# A nanobody against V-type ATP synthase subunit F

A histidine sits in a helix on the face we are considering, among prolines, alanines and a scattering of acidic residues. It belongs to our target, subunit F of the V-type ATP synthase from Chloroflexota.

Target sequence: MARITVITTSDLAPGFRLTGARVLVADDAARAERLLRQELEEGRPGIIALLEPFYHALPEDLLHRIQTEYEPLVMPLPDGLPGRGQIARRQRLAEMMRRVIGYSLTFRGEEA

Starting nanobody: EVQLVESGGGLVQAGGSLRLSCVASGIISPSNPMAWYRQPPGNERDWVATIRGSSTYYADSVKGRFTVSRDNAKNTLYLQMNSLEPEDTATYYCWDAGRNIWGQGTLVTVSS

The predicted pose of the binder on its target:
């Protein structure tokens, strides 16, 4: 069974948990990197979604690894502009999950 | 609390150059990643460039035209933008990975 894991900030984590995703919390890039490395060592098939700022802050060797290895698949999630209201946050979370679900269906379709 | 303040935006003709600055109000570790993002009108925020230590990384759309750098003595991050195109029109944001904080943005308008 493919697992969807989201590495996100504490303020966004409850929204992702409500979608049923497995959530790991990181409020800075160093913790996000550590959590990502731990997940990659576990090696479970599926998707790891990582907030885009944390994704682009990863060291070059790790970026190269996740961009050339597809299991698990690591994808960036846009986090929107800081300071947007609650309605915009809900729309952003829904769009983020739509992208993850759509990518998961494409990945599983290729396997089928 | 550390704050990030961007400056240097404005109106420029296509083919022109601008240099953006991002000044931090407190000390930022030289090894801490910092980045530029941009949000075109009516669109999502896009990653532009990241500096991590001595390494720099760029989005494909700006590679060869933009250069990110920092002056650690002045706690300042720079973005040198050359060969500007109308598609570069956006609000540009500075981001500090260590604290996960954003500046308020500076508007760049490139006219044809």
């Amino acid at each position: 069974m493919a697992r969807i894991t989201v590495i996100t900030t504490s303020d966004l984590a409850p929204g992702f948990r409500l979608t049923g995703a497995r959530v790991l919390v990181a409020d800075d890039a160093a913790r996000a990197e550590r959590l990502l490395r731990q997940e990659l060592e576990e090696g479970r098939p599926g998707i790891i979604a990582l907030l885009e700022p944390f994704y682009h802050a990863l060291p070059e060797d790790l970026l190269h690894r996740i961009q050339t290895e597809y299991e698990p698949l690591v994808m960036p999630l846009p986090d929107g502009l800081p300071g947007r209201g609650q309605i915009a946050r809900r729309q952003r979370l829904a769009e983020m999950m739509r992208r993850v679900i759509g990518y998961s269906l494409t990945f599983r379709g290729e396997e089928a | 609390e550390v704050q990030l303040v961007e400056s240097g935006g404005g109106l420029v003709q296509a083919g022109g150059s601008l240099r953006l600055s991002c000044v931090a109000s407190g000390i930022i570790s030289p090894s801490n990643p910092m980045a530029w993002y941009r949000q075109p009108p009516g669109n999502e925020r896009d990653w532009v460039a990241t500096i991590r230590g001595s390494s720099t990384y760029y989005a494909d759309s700006v590679k060869g035209r933009f250069t990110v750098s920092r002056d650690n003595a002045k706690n300042t991050l720079y973005l040198q933008m050359n060969s500007l195109e109308p598609e570069d029109t956006a609000t540009y944001y500075c981001w500090d990975a260590g604290r996960n904080i954003w500046g308020q943005g500076t508007l760049v308008t490139v006219s044809s």

Every structure and binding outcome you will meet was computed, and none was measured. Numbering runs sequentially along each chain, with no antibody scheme.

At the start, that histidine, His56, lay against the binder's Trp47 and accepted a backbone hydrogen bond from the binder's Thr50. Each candidate made one substitution in the current lead and was compared with it.

## p.Arg52Asp

With p.Arg52Asp, predicted binding was far weaker. In CDR2, the arginine had formed a salt bridge with the target's Glu33, hydrogen-bonded to the Ala57 backbone and rested on Pro59. Aspartate gave no reliable pose, plausibly because it is short and shares Glu33's charge.

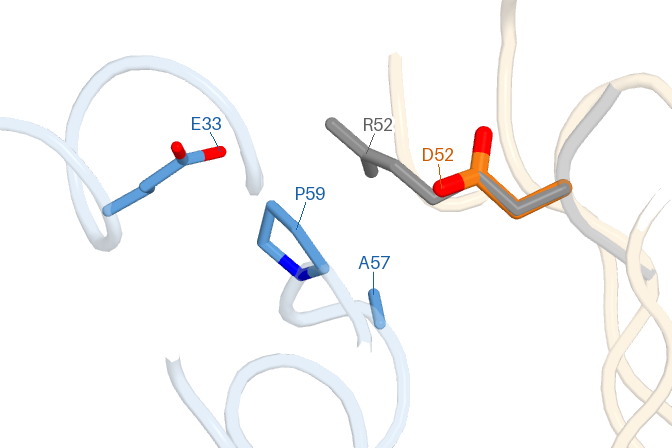
The p.Arg52Asp variant overlaid on the earlier pose, with the old side chain gray, the new one orange, and target Glu33, Ala57 and Pro59 blue. The close-ups each come from a single predicted structure, whose polar contacts are dashed; the description keeps to bonds found in a majority of the models.

## p.Gly98Asn

The CDR3 candidate p.Gly98Asn ranked better and became the current lead. Glycine had grazed the target's Asp28, and asparagine also brushed Ala29 and Ala30. The binder's Asn100 gained a hydrogen bond to the target's Asp27 backbone, while its Tyr37 left Glu52. Perhaps replacing flexible glycine settled the loop.

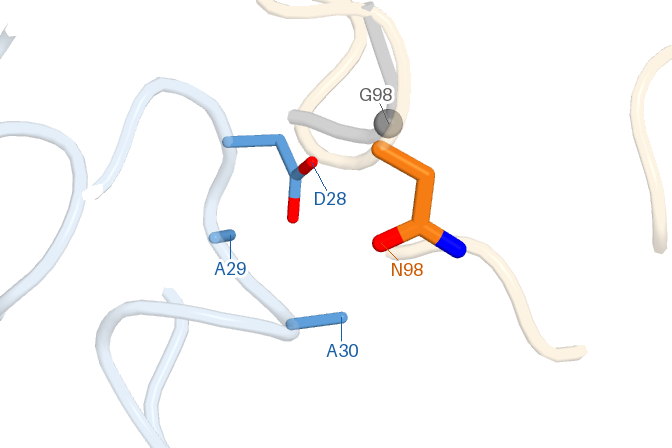
The p.Gly98Asn site beside target Asp28, Ala29 and Ala30.

## p.Ala97Val

Next door, p.Ala97Val was predicted to destabilize the complex severely. Alanine had made a backbone-to-backbone hydrogen bond with the target's Ala29, and valine yielded no dependable pose. Such a bond brings the chains close, probably too close for a branched side chain.

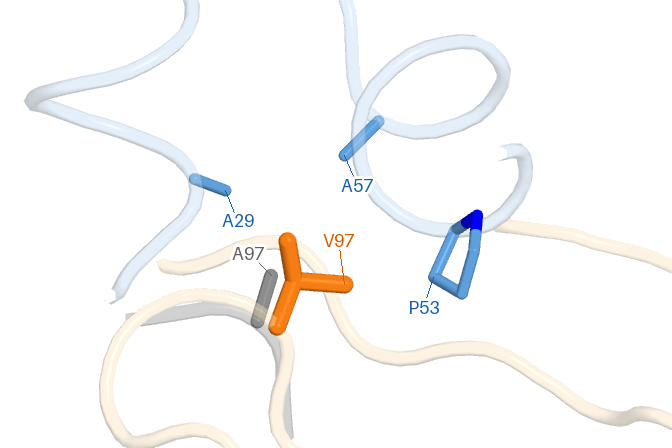
The p.Ala97Val variant on the earlier pose, near target Ala29, Pro53 and Ala57.

## p.Asn100Thr

The p.Asn100Thr candidate ranked much worse. This CDR3 asparagine had bonded to the target's Asp27 backbone while lying against Phe54. With threonine, the binder could not be placed convincingly, suggesting that the amide's reach and geometry mattered.

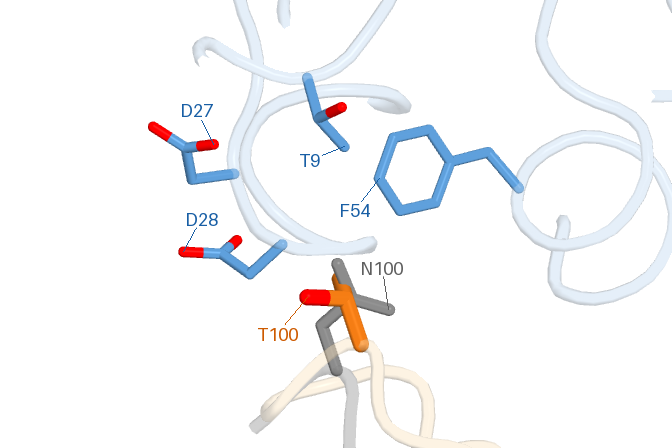
The p.Asn100Thr site with target Thr9, Asp27, Asp28 and Phe54.

## p.Ala97Lys

For p.Ala97Lys, the prediction was far weaker binding. As with valine, no trustworthy pose emerged to preserve the backbone bond to the target's Ala29. The two replacements differ in charge but both exceed alanine in size, which points toward crowding.

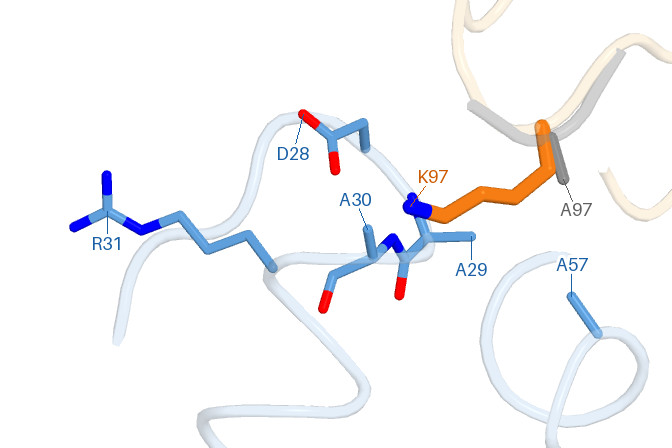
The p.Ala97Lys variant on the earlier pose, near target Asp28, Ala29, Ala30 and Ala57.

## p.Trp95Phe

The p.Trp95Phe candidate was predicted to bind more tightly and took over as the current lead. At the base of CDR3, tryptophan had covered the target's Pro53, Phe54 and Ala57, whereas phenylalanine kept only Pro53. The binder's Tyr37 lost Pro53, but its Tyr57 gained the target's Leu63 and a hydrogen bond to the Leu58 backbone. The smaller ring may have let CDR2 seat more closely.

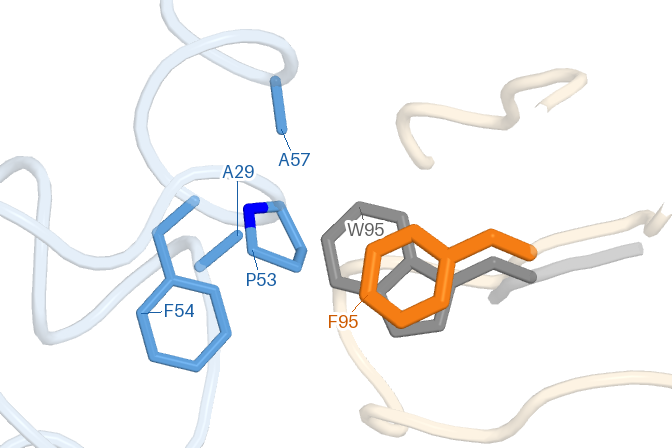
The p.Trp95Phe site with target Pro53, Phe54 and Ala57.

## p.Arg52Ala

Back in CDR2, p.Arg52Ala ranked far worse. Alanine cannot supply arginine's salt bridge to the target's Glu33 or its bond to the Ala57 backbone, and the pose became uncertain. Since alanine is neutral, repulsion alone seems insufficient to explain the aspartate result.

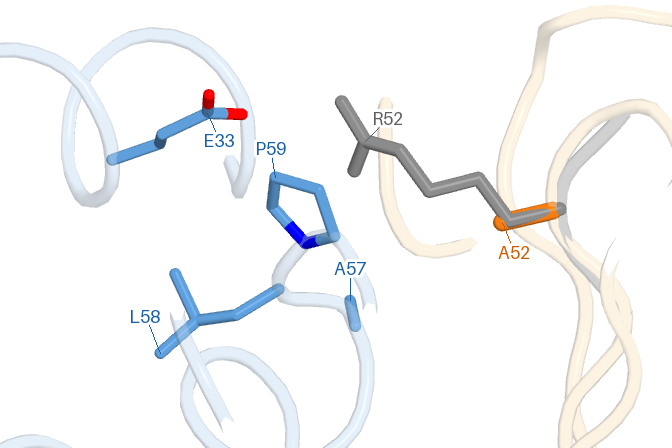
The p.Arg52Ala variant on the earlier pose, near target Glu33, Ala57 and Pro59.

## p.Arg52Glu

A large predicted destabilization followed p.Arg52Glu. The binder adopted a different pose, in which glutamate had no lasting contact with the target. All three replacements had removed the long, positive side chain joining the target's Glu33, Ala57 and Pro59, the likely common cause.

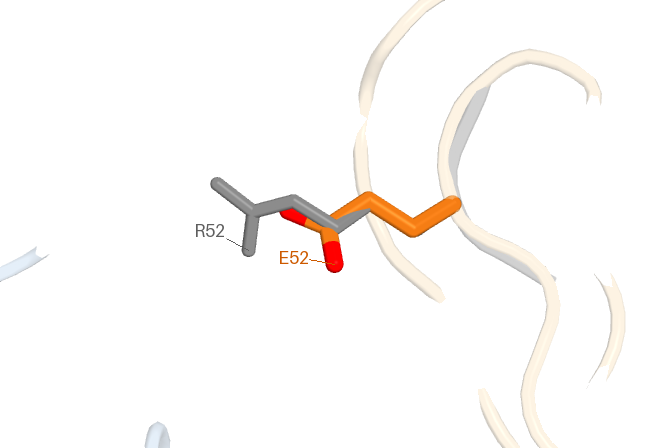
The p.Arg52Glu site, with the old binder laid onto the new pose and no target residue near enough to draw.

## p.Tyr57Arg

With p.Tyr57Arg, the design ranked better and became the current lead. The CDR2 tyrosine had bonded to the target's Leu58 backbone and leaned on Glu60 and Leu63. Arginine kept Leu63 and bonded to the His56 backbone instead. The binder's Ser55 gained a hydrogen bond to the target's Glu60, and its Arg45 recovered a salt bridge with Asp79 seen in the starting design. Arginine's long stem and hydrogen-donating tip appear to suit this partly greasy, partly polar spot.

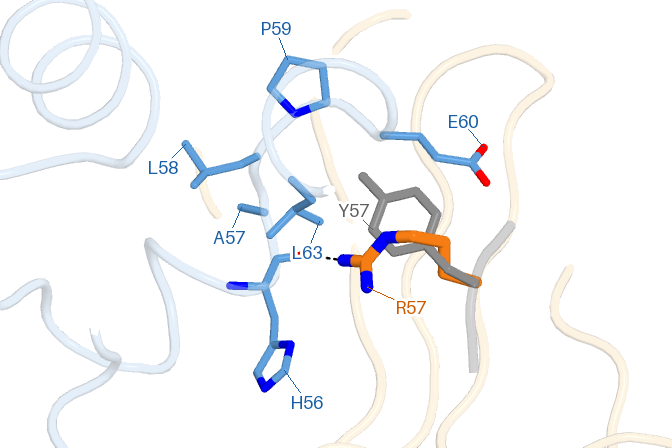
The p.Tyr57Arg site with target His56, Leu58, Glu60 and Leu63.

## p.Pro33Met

In CDR1, p.Pro33Met was predicted to bind much more weakly. Methionine touched the target's Ala57 just as proline had, but the binder's Asn98 lost a hydrogen bond it had acquired with the target's Ala30 backbone. The contacts hardly explain so large a drop, though proline's rigidity may have supported the loops.

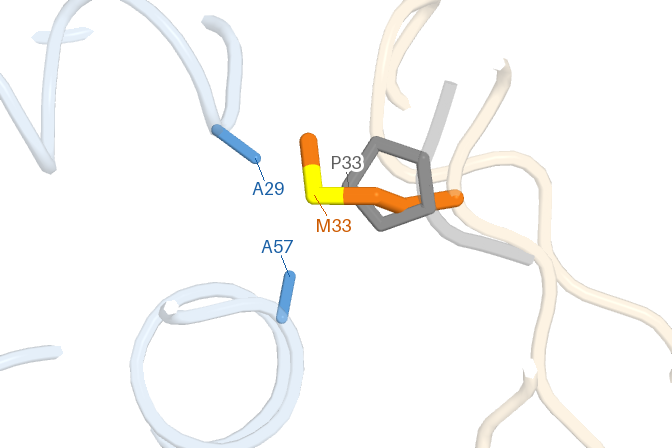
The p.Pro33Met site beside target Ala29 and Ala57.

## p.Phe95Pro

The p.Phe95Pro substitution ranked far worse. Phenylalanine's contact with the target's Pro53 disappeared, and proline found no stable partner. The binder's Asn98 settled on the target's Asp28, but CDR3 lost its hydrogen bonds to the backbones of Asp27, Ala29 and Ala30. Proline probably distorted the strand leading into the loop.

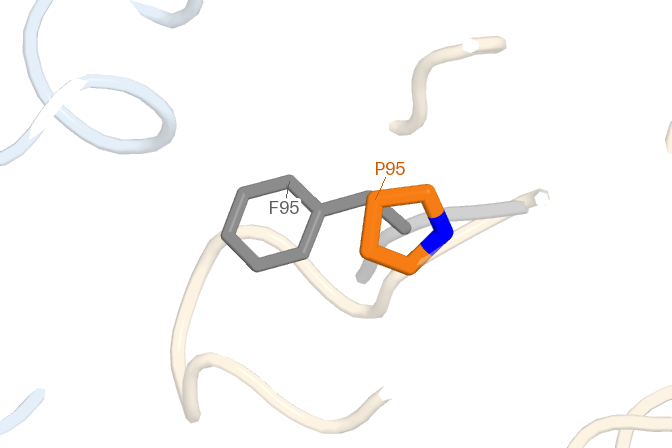
The p.Phe95Pro site, with the old binder laid onto the new pose and no target residue within drawing range.

## p.Asn100Asp

Predicted binding was far weaker with p.Asn100Asp. Asparagine's bond to the target's Asp27 backbone was gone, and aspartate merely skimmed Thr9, Asp27 and Phe54. The binder's Trp102 also left the target's Pro53. Aspartate has nearly the same shape, so the missing donor and the negative charge are the likely causes.

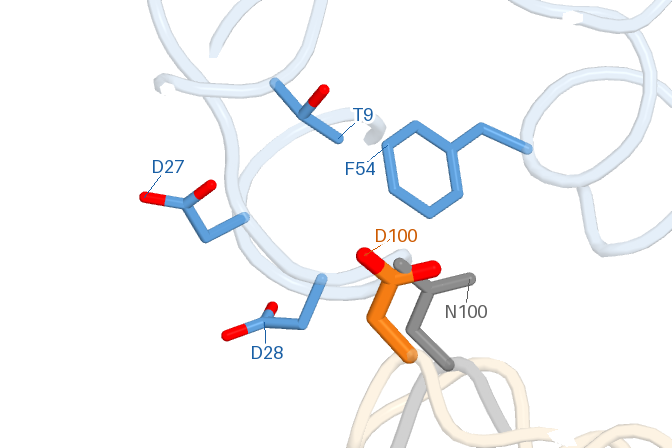
The p.Asn100Asp site with target Thr9, Asp27, Asp28 and Phe54.

## p.Arg57Lys

The conservative p.Arg57Lys ranked worse. Lysine retained the contact with the target's Leu63 but lost the bond to the His56 backbone. Charge was unchanged, so arginine's advantage seems to lie in its longer reach and broad guanidinium group.

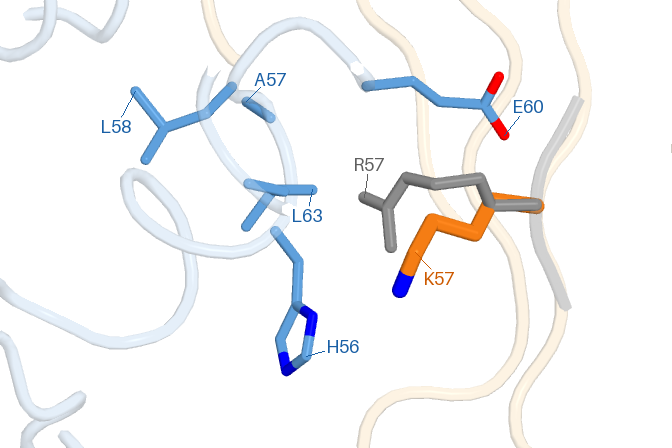
The p.Arg57Lys site with target His56, Glu60 and Leu63.

## p.Phe95Arg

The p.Phe95Arg candidate was predicted to destabilize the complex. Arginine kept the target's Pro53 and added a salt bridge to Asp79, but the pose shifted. New contacts formed with the target's Ala29 and Glu52, while the binder's Thr50 traded its His56 hydrogen bond for simple packing. The binder's Arg52 also left Pro59, and its Ser55 left Glu60. The salt bridge apparently did not repay the disruption of CDR2.

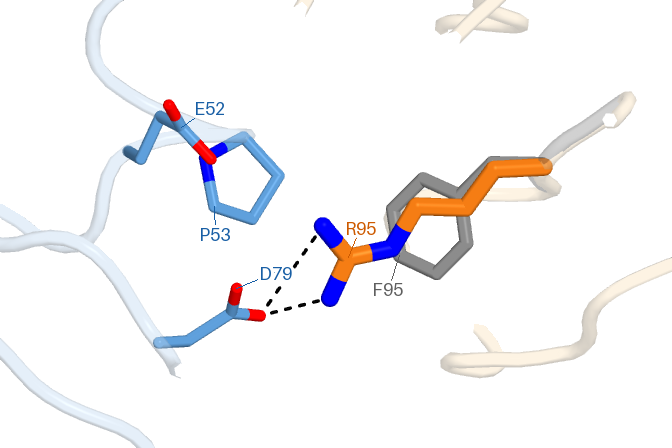
The p.Phe95Arg site, with the old binder laid onto the new pose, near target Glu52, Pro53 and Asp79.

## p.Ser55Tyr

With p.Ser55Tyr, the ranking was essentially unchanged, and the current lead stayed. In CDR2, serine had hydrogen-bonded to the target's Glu60. Tyrosine bonded to that residue's backbone and lay across both Pro59 and Glu60, apparently an even exchange.

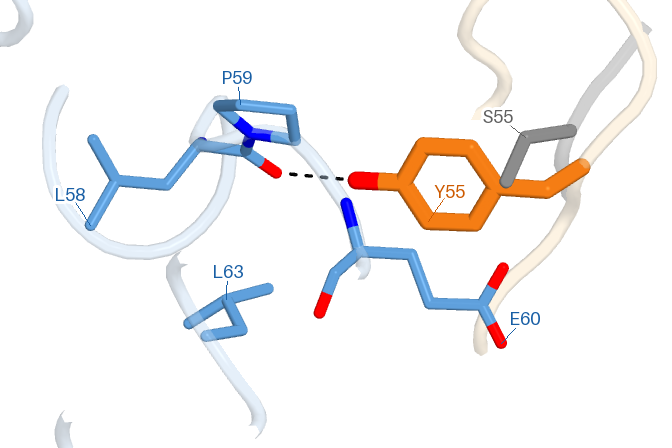
The p.Ser55Tyr site beside target Pro59 and Glu60.

## p.Asn100Arg

The p.Asn100Arg candidate ranked much worse. Arginine kept the target's Phe54 and reached Thr9, but the Asp27 backbone bond vanished, as did the hold of the binder's Trp102 on Pro53. Taken with threonine and aspartate, this suggests a need for a precisely placed neutral amide.

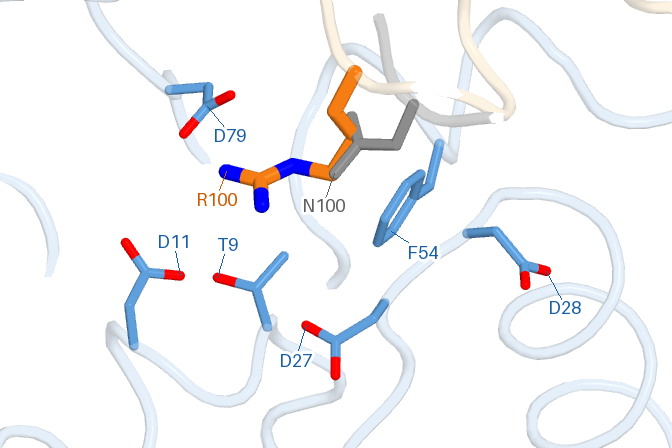
The p.Asn100Arg site with target Thr9, Asp27, Phe54 and Asp79.

## What the target wants from a binder

The best design carried p.Tyr57Arg + p.Trp95Phe + p.Gly98Asn. It ranked far better than the start, with a confidently predicted interface.

Final nanobody: EVQLVESGGGLVQAGGSLRLSCVASGIISPSNPMAWYRQPPGNERDWVATIRGSSTRYADSVKGRFTVSRDNAKNTLYLQMNSLEPEDTATYYCFDANRNIWGQGTLVTVSS

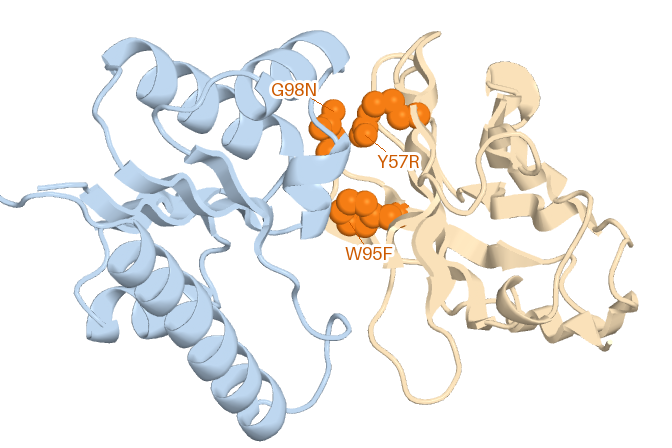
The final complex, with the target pale blue, the binder pale orange and the substituted side chains as orange spheres.

In CDR2, the predictions favor arginine at 52 for the target's Glu33 and Ala57 backbone, and arginine at 57 for its His56 backbone and Leu63. Position 55 accepts serine or tyrosine. In CDR3, they favor phenylalanine at 95 against the target's Pro53, a small alanine at 97, and asparagines at 98 and 100, together allowing hydrogen bonds to the backbones of Ala29, Ala30 and Asp27. The binder's Trp47 and Thr50 held the target's His56, and its Glu44 and Arg45 paired with Arg92 and Asp79, though these positions were never varied.

The predictions argue against removing the binder's Arg52, enlarging Ala97, or replacing Pro33 or Asn100, and against proline or arginine at 95. Although this surface is acidic, added positive charge was no general remedy. The favored designs preserved well-placed hydrogen bonds to the target's backbone.